# Side-chain swaps in a nanobody against a SipL SPOCS domain-containing protein

The target, from a viral metagenome, has this sequence: MNKTRKDKKDDLPVIYEPYMKSVLTTKVLLSITEVGKNIKQNLEKVIVSKTEDRCIVEGYIKPESVNILTYSAGKVHNGHIEFHITYECMVCHPVDGMLIECYCKTITKAGIHAEVVDKNKNIPIIVFIARDHHINNHMFDKVVDNSKLVVRVIGVRFELYDPNICVIGTLKNIVL

The starting binder is a 112-residue nanobody: EVQLVESGGGLVQAGGSLRLSCVASGIKLSKFGLAWYRQPPGNERDWVATIIYGFTYYADSVKGRFTVSRDNAKNTLYLQMNSLEPEDTATYYCWDDLHLIWGQGTLVTVSS

Here is the predicted structure of the unmutated complex.
């Protein structure tokens, strides 16, 4: 593979946008007083309150991305009405082997703590890069606060309602 | 009121064991960036151990002897210290890297 000197800046590691559009389903209960005009808006408010800017089973849900596609007829349930909703949203769910771009926030003796920041300044992923995995790694030793990094995912952890996904990763590049 | 409170320190003979606890109140302990540090008398605060979502990392001086763990139901971080040596004498602090708060510290004294 031949690269010109002009193209070396263009050979930066591939950057993954952290979100994929997904279609999901859920149940929503509204009180009888909430069923009427603006029912779609009321259902959407409930879904947003349970999903946006936090983790659900599928991953981290981007703020302002929830949009209801369809909703069922209501089913009466002891003073409430149950709806089955189909909605779309933007979901962040990194997987092992994925390359991600993040910014160094804190360097400790245990390793580097970094954040993935999306275009809207949301932080879907927090990243840890262990010093124990980078022994005698000259690139690791050059990282400073606010360095832009490319990291390969080697572990992913999150639980329901966590504010971020946690990634354990290995350092692949410092973006200059 | 948000605080971290360490306990379990005390006087122990070399070769002994202690279990330190750090209980959080006013917040849930971070799943990311929880650590133990220690400050030996007359010295700077040194890193001991870190736990991140069940992954654990240790300073070389304590590997194999100390174990960090957490109990989410009790909102508590633990440090199990085995095979204690006089060099382990220090005030031990817990640290939550997400909330950027220190505990008050608990003194461990290891006699020979």
């Amino acid at each position: 593979m031949n690269k010109t000197r002009k193209d070396k800046k263009d050979d930066l590691p591939v950057i993954y946008e952290p979100y994929m559009k997904s279609v999901l389903t859920t149940k929503v209960l509204l009180s009888i007083t909430e069923v009427g005009k603006n029912i779609k808006q009321n259902l959407e408010k409930v879904i947003v309150s349970k999903t946006e800017d936090r983790c659900i089973v599928e991953g981290y849900i981007k703020p302002e991305s929830v949009n209801i596609l369809t909703y069922s007829a209501g089913k009466v349930h002891n003073g409430h009405i149950e709806f089955h909703i189909t909605y779309e949203c933007m979901v962040c769910h990194p997987v092992d082997g994925m390359l991600i771009e993040c910014y160094c926030k804190t360097i400790t003796k245990a390793g580097i703590h970094a954040e993935v920041v999306d275009k809207n300044k949301n932080i879907p992923i927090i990243v840890f890069i262990a010093r124990d995995h980078h022994i005698n790694n000259h690139m690791f030793d050059k990282v400073v606060d606010n360095s832009k990094l490319v990291v390969r995912v080697i572990g992913v952890r999150f639980e329901l309602y966590d504010p971020n996904i946690c990634v354990i990763g290995t350092l692949k590049n410092i973006v200059l | 009121e948000v605080q971290l409170v360490e306990s379990g320190g005390g006087l122990v003979q070399a070769g002994g064991s202690l279990r330190l606890s750090c209980v959080a109140s006013g917040i849930k302990l971070s799943k990311f960036g929880l650590a133990w540090y220690r400050q030996p008398p007359g010295n700077e605060r040194d890193w001991v151990a870190t736990i991140i979502y069940g992954f654990t990392y240790y300073a070389d001086s304590v590997k194999g002897r100390f174990t960090v763990s957490r109990d989410n139901a009790k909102n508590t971080l633990y440090l199990q210290m085995n095979s204690l040596e006089p060099e382990d004498t220090a005030t031990y602090y817990c640290w939550d890297d997400l909330h950027l708060i220190w505990g008050q510290g608990t003194l461990v004294t290891v006699s020979s």

The site centres on the target's strands, which present nonpolar I126, V127, F128, C166 and I168 along with H113 and R157. Target loops add K109, A110, F158, E159 and D162, while D132 and H133 lie in a helix. Numbering is sequential along each chain.

All structures and outcomes here are computed, and none has been confirmed by experiment. Each variant makes one or two swaps in the baseline, the best design so far.

## 1. F55->S

The binder's F55, in CDR2, rests against target R157 and I168. The predicted annotation for this swap is affinity-reducing.

Serine finds no lasting contact, although binder Y53 gains a backbone hydrogen bond to target R157. The small polar side chain probably leaves bare the surface that the ring covered.

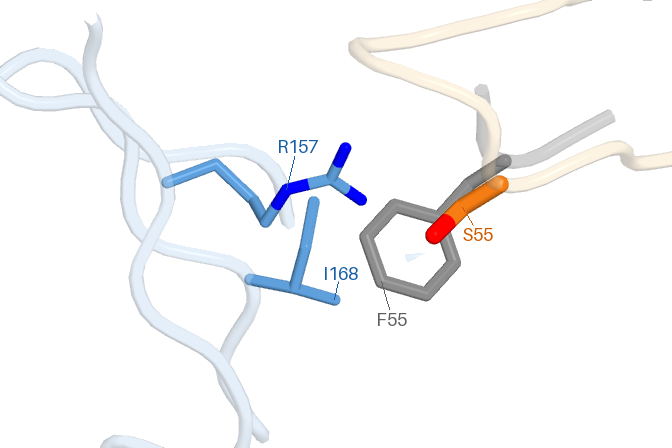
F55->S beside target R157 and I168, with the old side chain gray, the new one orange and target residues blue. The close-ups each come from a single predicted structure, whose polar contacts are dashed; only those that persist from model to model count as bonds in the text.

## 2. F32->Y and Y57->W

Binder F32, in CDR1, lies against target H113, I126, V127, F128 and C166, while Y57, in CDR2, covers target F128 and A130. The modelled effect on binding, judged against the baseline, is a reduction.

W57 keeps both partners, but Y32 holds none steadily. The added hydroxyl may suit this largely nonpolar patch poorly, though neither swap is tested alone.

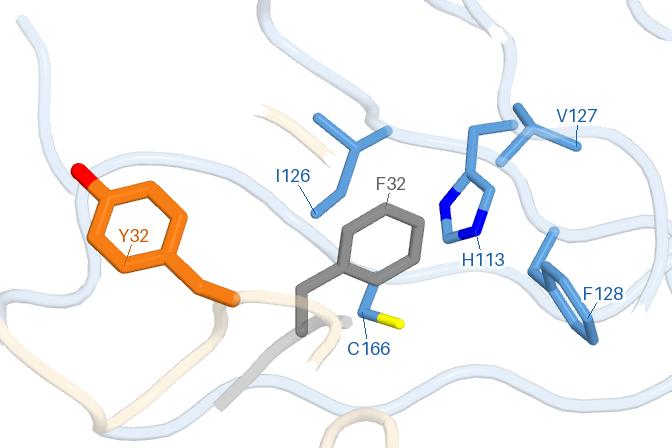
F32->Y with target H113, I126, V127, F128 and C166.

## 3. K31->T and G33->R

In the binder's CDR1, K31 forms salt bridges with target E159 and D162, and G33 only grazes target H113. The predicted affinity class is severely compromised.

The variant has no reliable placement on the target. Threonine gives up the charge pairing and arginine adds bulk where there was no side chain, so either could be responsible.

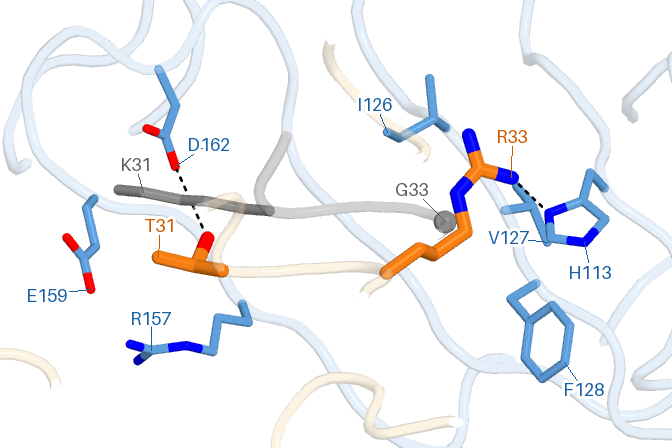
K31->T and G33->R near target H113, F128, E159 and D162.

## 4. D97->H

Binder D97, in CDR3, makes only glancing contact with target H113. The computed annotation is strongly affinity-enhancing, and H97 enters the baseline.

Histidine settles against target T106 and H113. Its ring likely offers a broader packing surface than aspartate and avoids the cost of partly burying a negative charge.

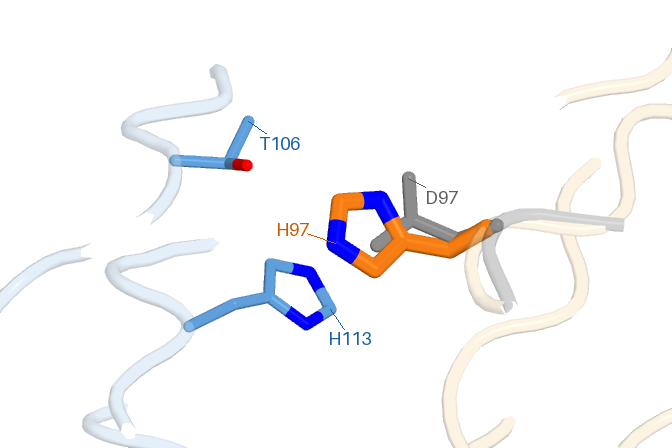
D97->H with target T106 and H113.

## 5. Y53->W and F55->L

Binder Y53, in CDR2, touches target R157, F158, E159 and C166, and hydrogen-bonds to D162 and the E159 backbone. Binder F55 lies on target R157 and I168. Against the baseline, the expected effect on binding is a large reduction.

No dependable pose emerges. Tryptophan is bulkier and lacks tyrosine's hydroxyl, which may disrupt the hydrogen bonds, but leucine could also contribute.

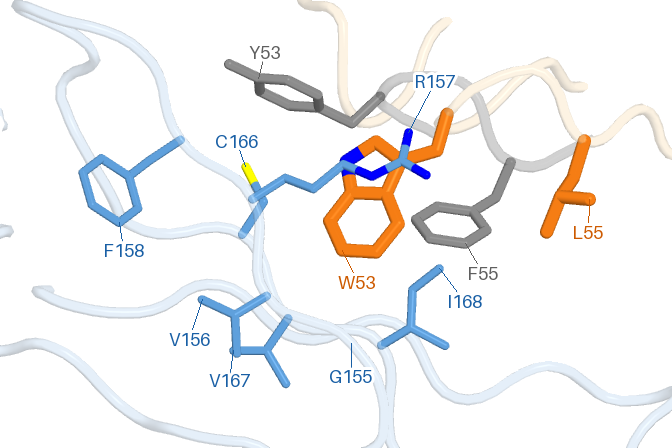
Y53->W and F55->L near target R157, F158, C166 and I168.

## 6. F55->L

Here binder F55, on target R157 and I168, changes alone. The modelled affinity class is compromised.

Leucine keeps both partners. Neighbouring Y53 gains a backbone hydrogen bond to target R157 but loses its hold on F158 and E159, so the smaller side chain may let CDR2 shift. This loss is milder than in variant 5, suggesting that Y53->W adds harm there.

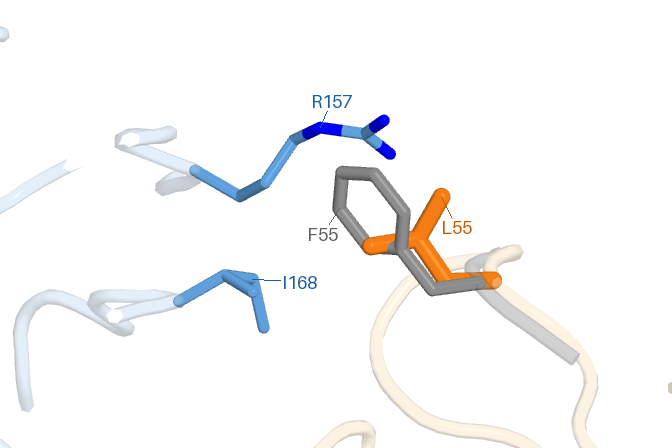
F55->L with target R157 and I168.

## 7. I52->E and F55->V

Binder I52, in CDR2, leans on target F128, and F55 on target R157 and I168. The pair is predicted to be strongly affinity-reducing.

The model cannot place this variant with confidence. Glutamate brings a charge to a nonpolar contact and valine shrinks position 55, and their effects cannot be separated.

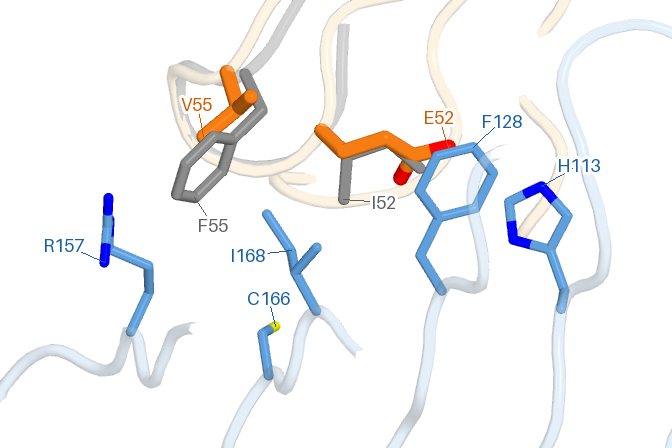
I52->E and F55->V near target F128, R157 and I168.

## 8. I52->N and Y53->D

Binder I52 contacts target F128, while Y53 packs and hydrogen-bonds along the target's F158 to D162 loop. The computed effect on binding is a steep drop from the baseline.

The pose is again uncertain. Both swaps trade packing surface for short polar groups, and aspartate might also be repelled by target E159 and D162.

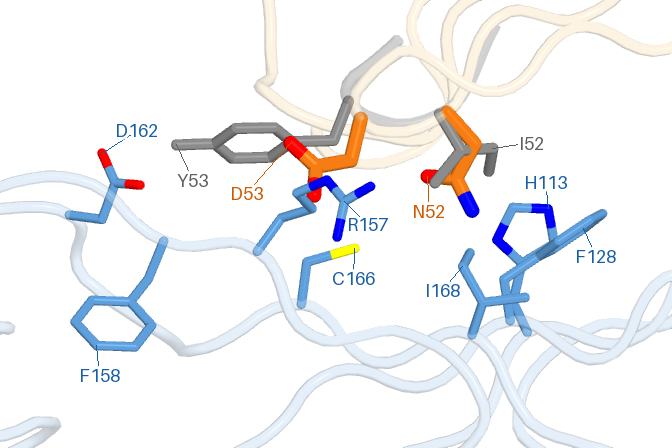
I52->N and Y53->D, with the variant laid onto the earlier design's pose, near target F128, R157, F158 and D162.

## 9. Y57->L

The ring of binder Y57 covers target F128 and A130. Predicted affinity for this variant is severely compromised.

This swap alone leaves no trustworthy pose. Nonpolar character is apparently insufficient here, and the reach and flat face of an aromatic ring probably matter.

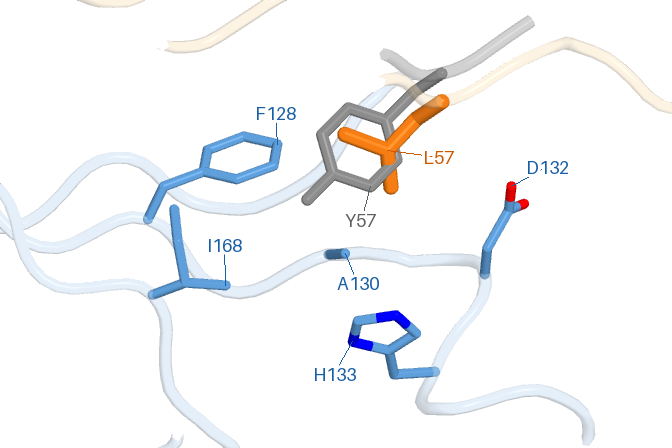
Y57->L near target F128, A130, D132 and H133.

## 10. F32->Q and Y53->R

Binder F32 now meets target H113, I126, V127 and C166, while Y53 contacts target R157, F158, E159, D162 and C166. The modelled annotation is strongly affinity-reducing.

No convincing complex forms. Arginine could in principle pair with the acidic loop, but losing two well-packed rings plausibly outweighs any such benefit.

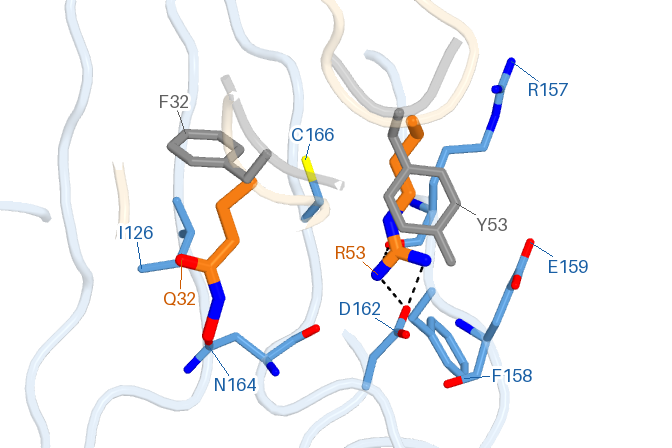
F32->Q and Y53->R near target I126, R157, E159, D162 and C166.

## 11. F55->W

Binder F55 still touches only target R157 and I168. Judged against the baseline, the predicted effect on binding is an improvement, so W55 is carried forward.

Tryptophan keeps both contacts and extends to target G155 and V156. Binder I52 also reaches target I168, and F32 reaches target N164. Glycine has no side chain, which probably leaves room for the larger ring to lie along the strand.

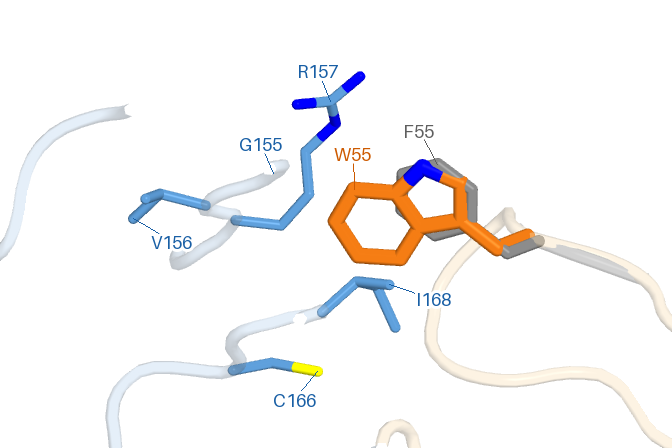
F55->W with target G155, V156, R157 and I168.

## 12. T50->V and I52->L

In the binder's CDR2, T50 touches target A110, and I52 touches target F128 and I168. The expected affinity class is improved, and both swaps join the baseline.

V50 stays on A110, and L52 keeps only F128. Binder F32 gives up target N164 but gains V127, F128 and I168. Valine may suit alanine better by replacing a hydroxyl with a methyl, and leucine may let F32 settle in, but neither can be credited alone.

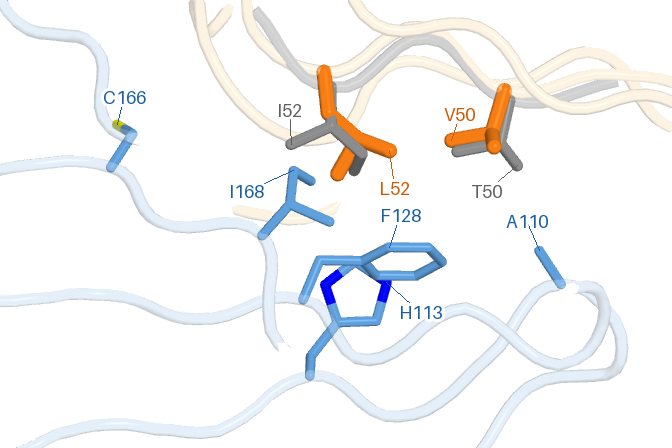
T50->V and I52->L near target A110, F128 and I168.

## 13. F32->I and Y58->F

Binder F32 nestles among target I126, V127, F128, C166 and I168, whereas Y58, in CDR2, just brushes target D132. Computationally, the pair is strongly affinity-reducing.

The binder's placement becomes unreliable. Position 32 is the likelier cause, since isoleucine may not fill the ring's space, but Y58->F cannot be excluded.

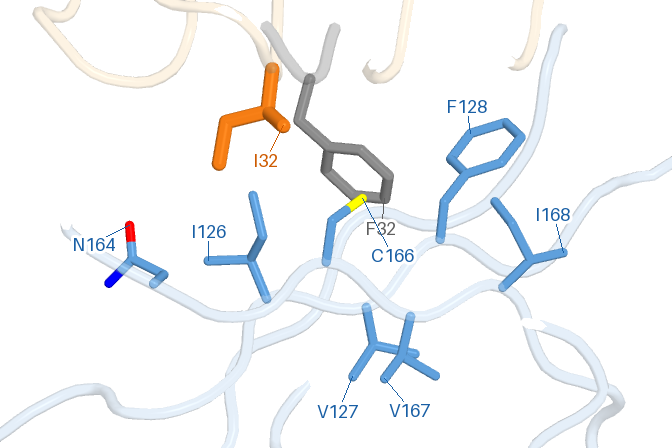
F32->I near target I126, V127, F128, C166 and I168.

## 14. W55->D

Binder W55 spans target G155, V156, R157 and I168. The modelled effect on binding is a large reduction from the baseline.

The binder adopts a different pose, in which D55 has no stable contact. No salt bridge to target R157 appears. As with serine and leucine, the likely problem is lost ring surface.

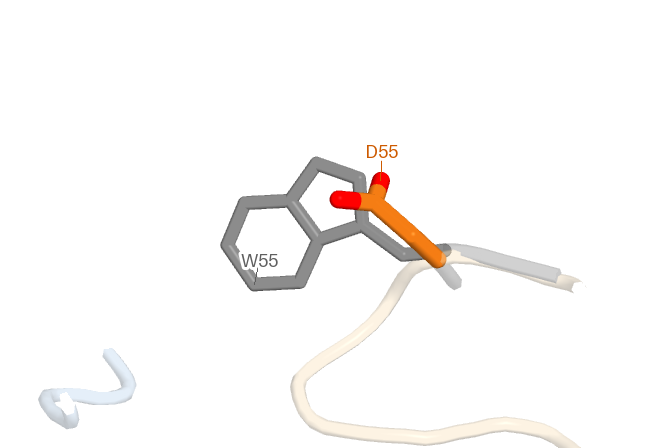
W55->D, with the old binder laid onto the new pose and no target residue close enough to draw.

## 15. L52->F and Y57->E

Binder L52 touches target F128, and Y57 now reaches target F128, A130, D132 and H133. The computed affinity class is severely compromised.

E57 packs only against A130 and puts its negative charge near target D132. F52 contacts F128 and I168, while binder F32 loses both, along with target V127. Repulsion, the missing tyrosine ring and crowding of F32 may all contribute.

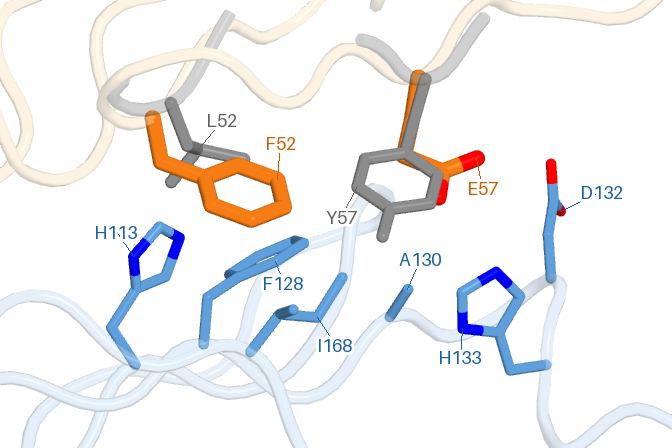
L52->F and Y57->E near target F128, A130, D132, H133 and I168.

## 16. Y53->N

Binder Y53 packs against target R157, F158, E159, D162 and C166. It hydrogen-bonds to D162 and the E159 backbone, and through its own backbone to R157. The predicted annotation is strongly affinity-reducing.

N53 retains the R157 bond and packing on R157 and C166, but loses the loop contacts. Binder W55 gains target C166, while V50 leaves target A110. Asparagine can hydrogen-bond but seems too short to replace tyrosine.

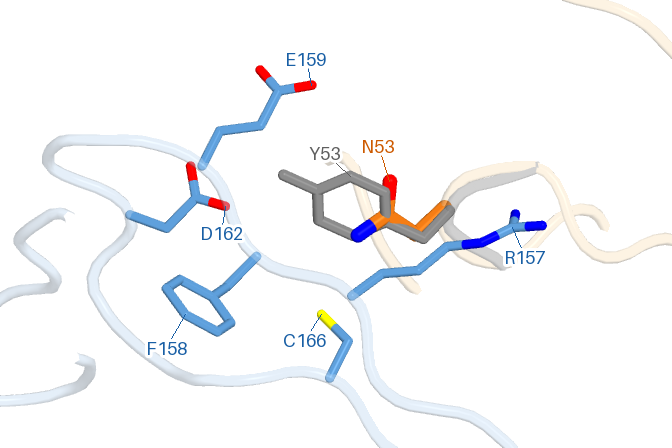
Y53->N with target R157, F158, E159, D162 and C166.

## The resulting design

The best design is variant 12, carrying T50->V, I52->L, F55->W and D97->H: EVQLVESGGGLVQAGGSLRLSCVASGIKLSKFGLAWYRQPPGNERDWVAVILYGWTYYADSVKGRFTVSRDNAKNTLYLQMNSLEPEDTATYYCWDHLHLIWGQGTLVTVSS

It is predicted to bind far better than the start, with a confidently modelled interface.

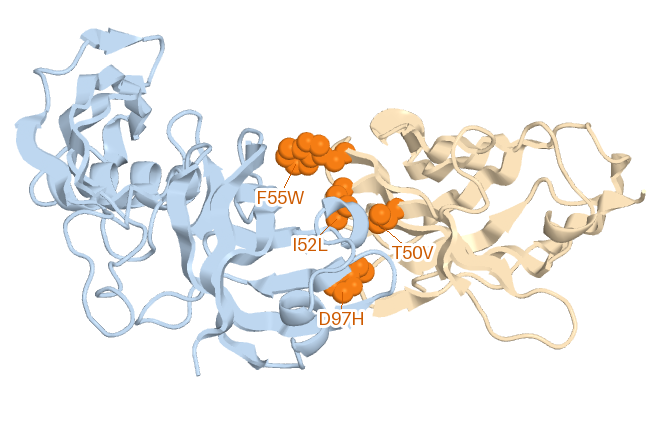
The final complex, with the target pale blue, the binder pale orange and side chains that differ from the start as orange spheres.

## What this target wants from a binder

The predictions favor aromatic rings at the heart of the interface. Binder Y53 combines packing with hydrogen bonds to the target's acidic loop, W55 covers target G155 to R157 and I168, and Y57 lies across target F128 and A130. Binder F32 fills the nonpolar patch around target I126 and C166, though it is only ever changed alongside another residue.

Around these, the models favor histidine at binder position 97, facing target T106 and H113, and the aliphatic pair V50 and L52, facing target A110 and F128. The final model also keeps salt bridges from binder K31 to target E159 and D162, and from framework D46 and K63 to target K109 and D132, respectively, though none is tested alone.

The predictions disfavor smaller replacements for the rings, even nonpolar ones. Variants that put polar groups at binder position 32 or 52, or acids near target D132, E159 and D162, also fare poorly, although those swaps all come in pairs.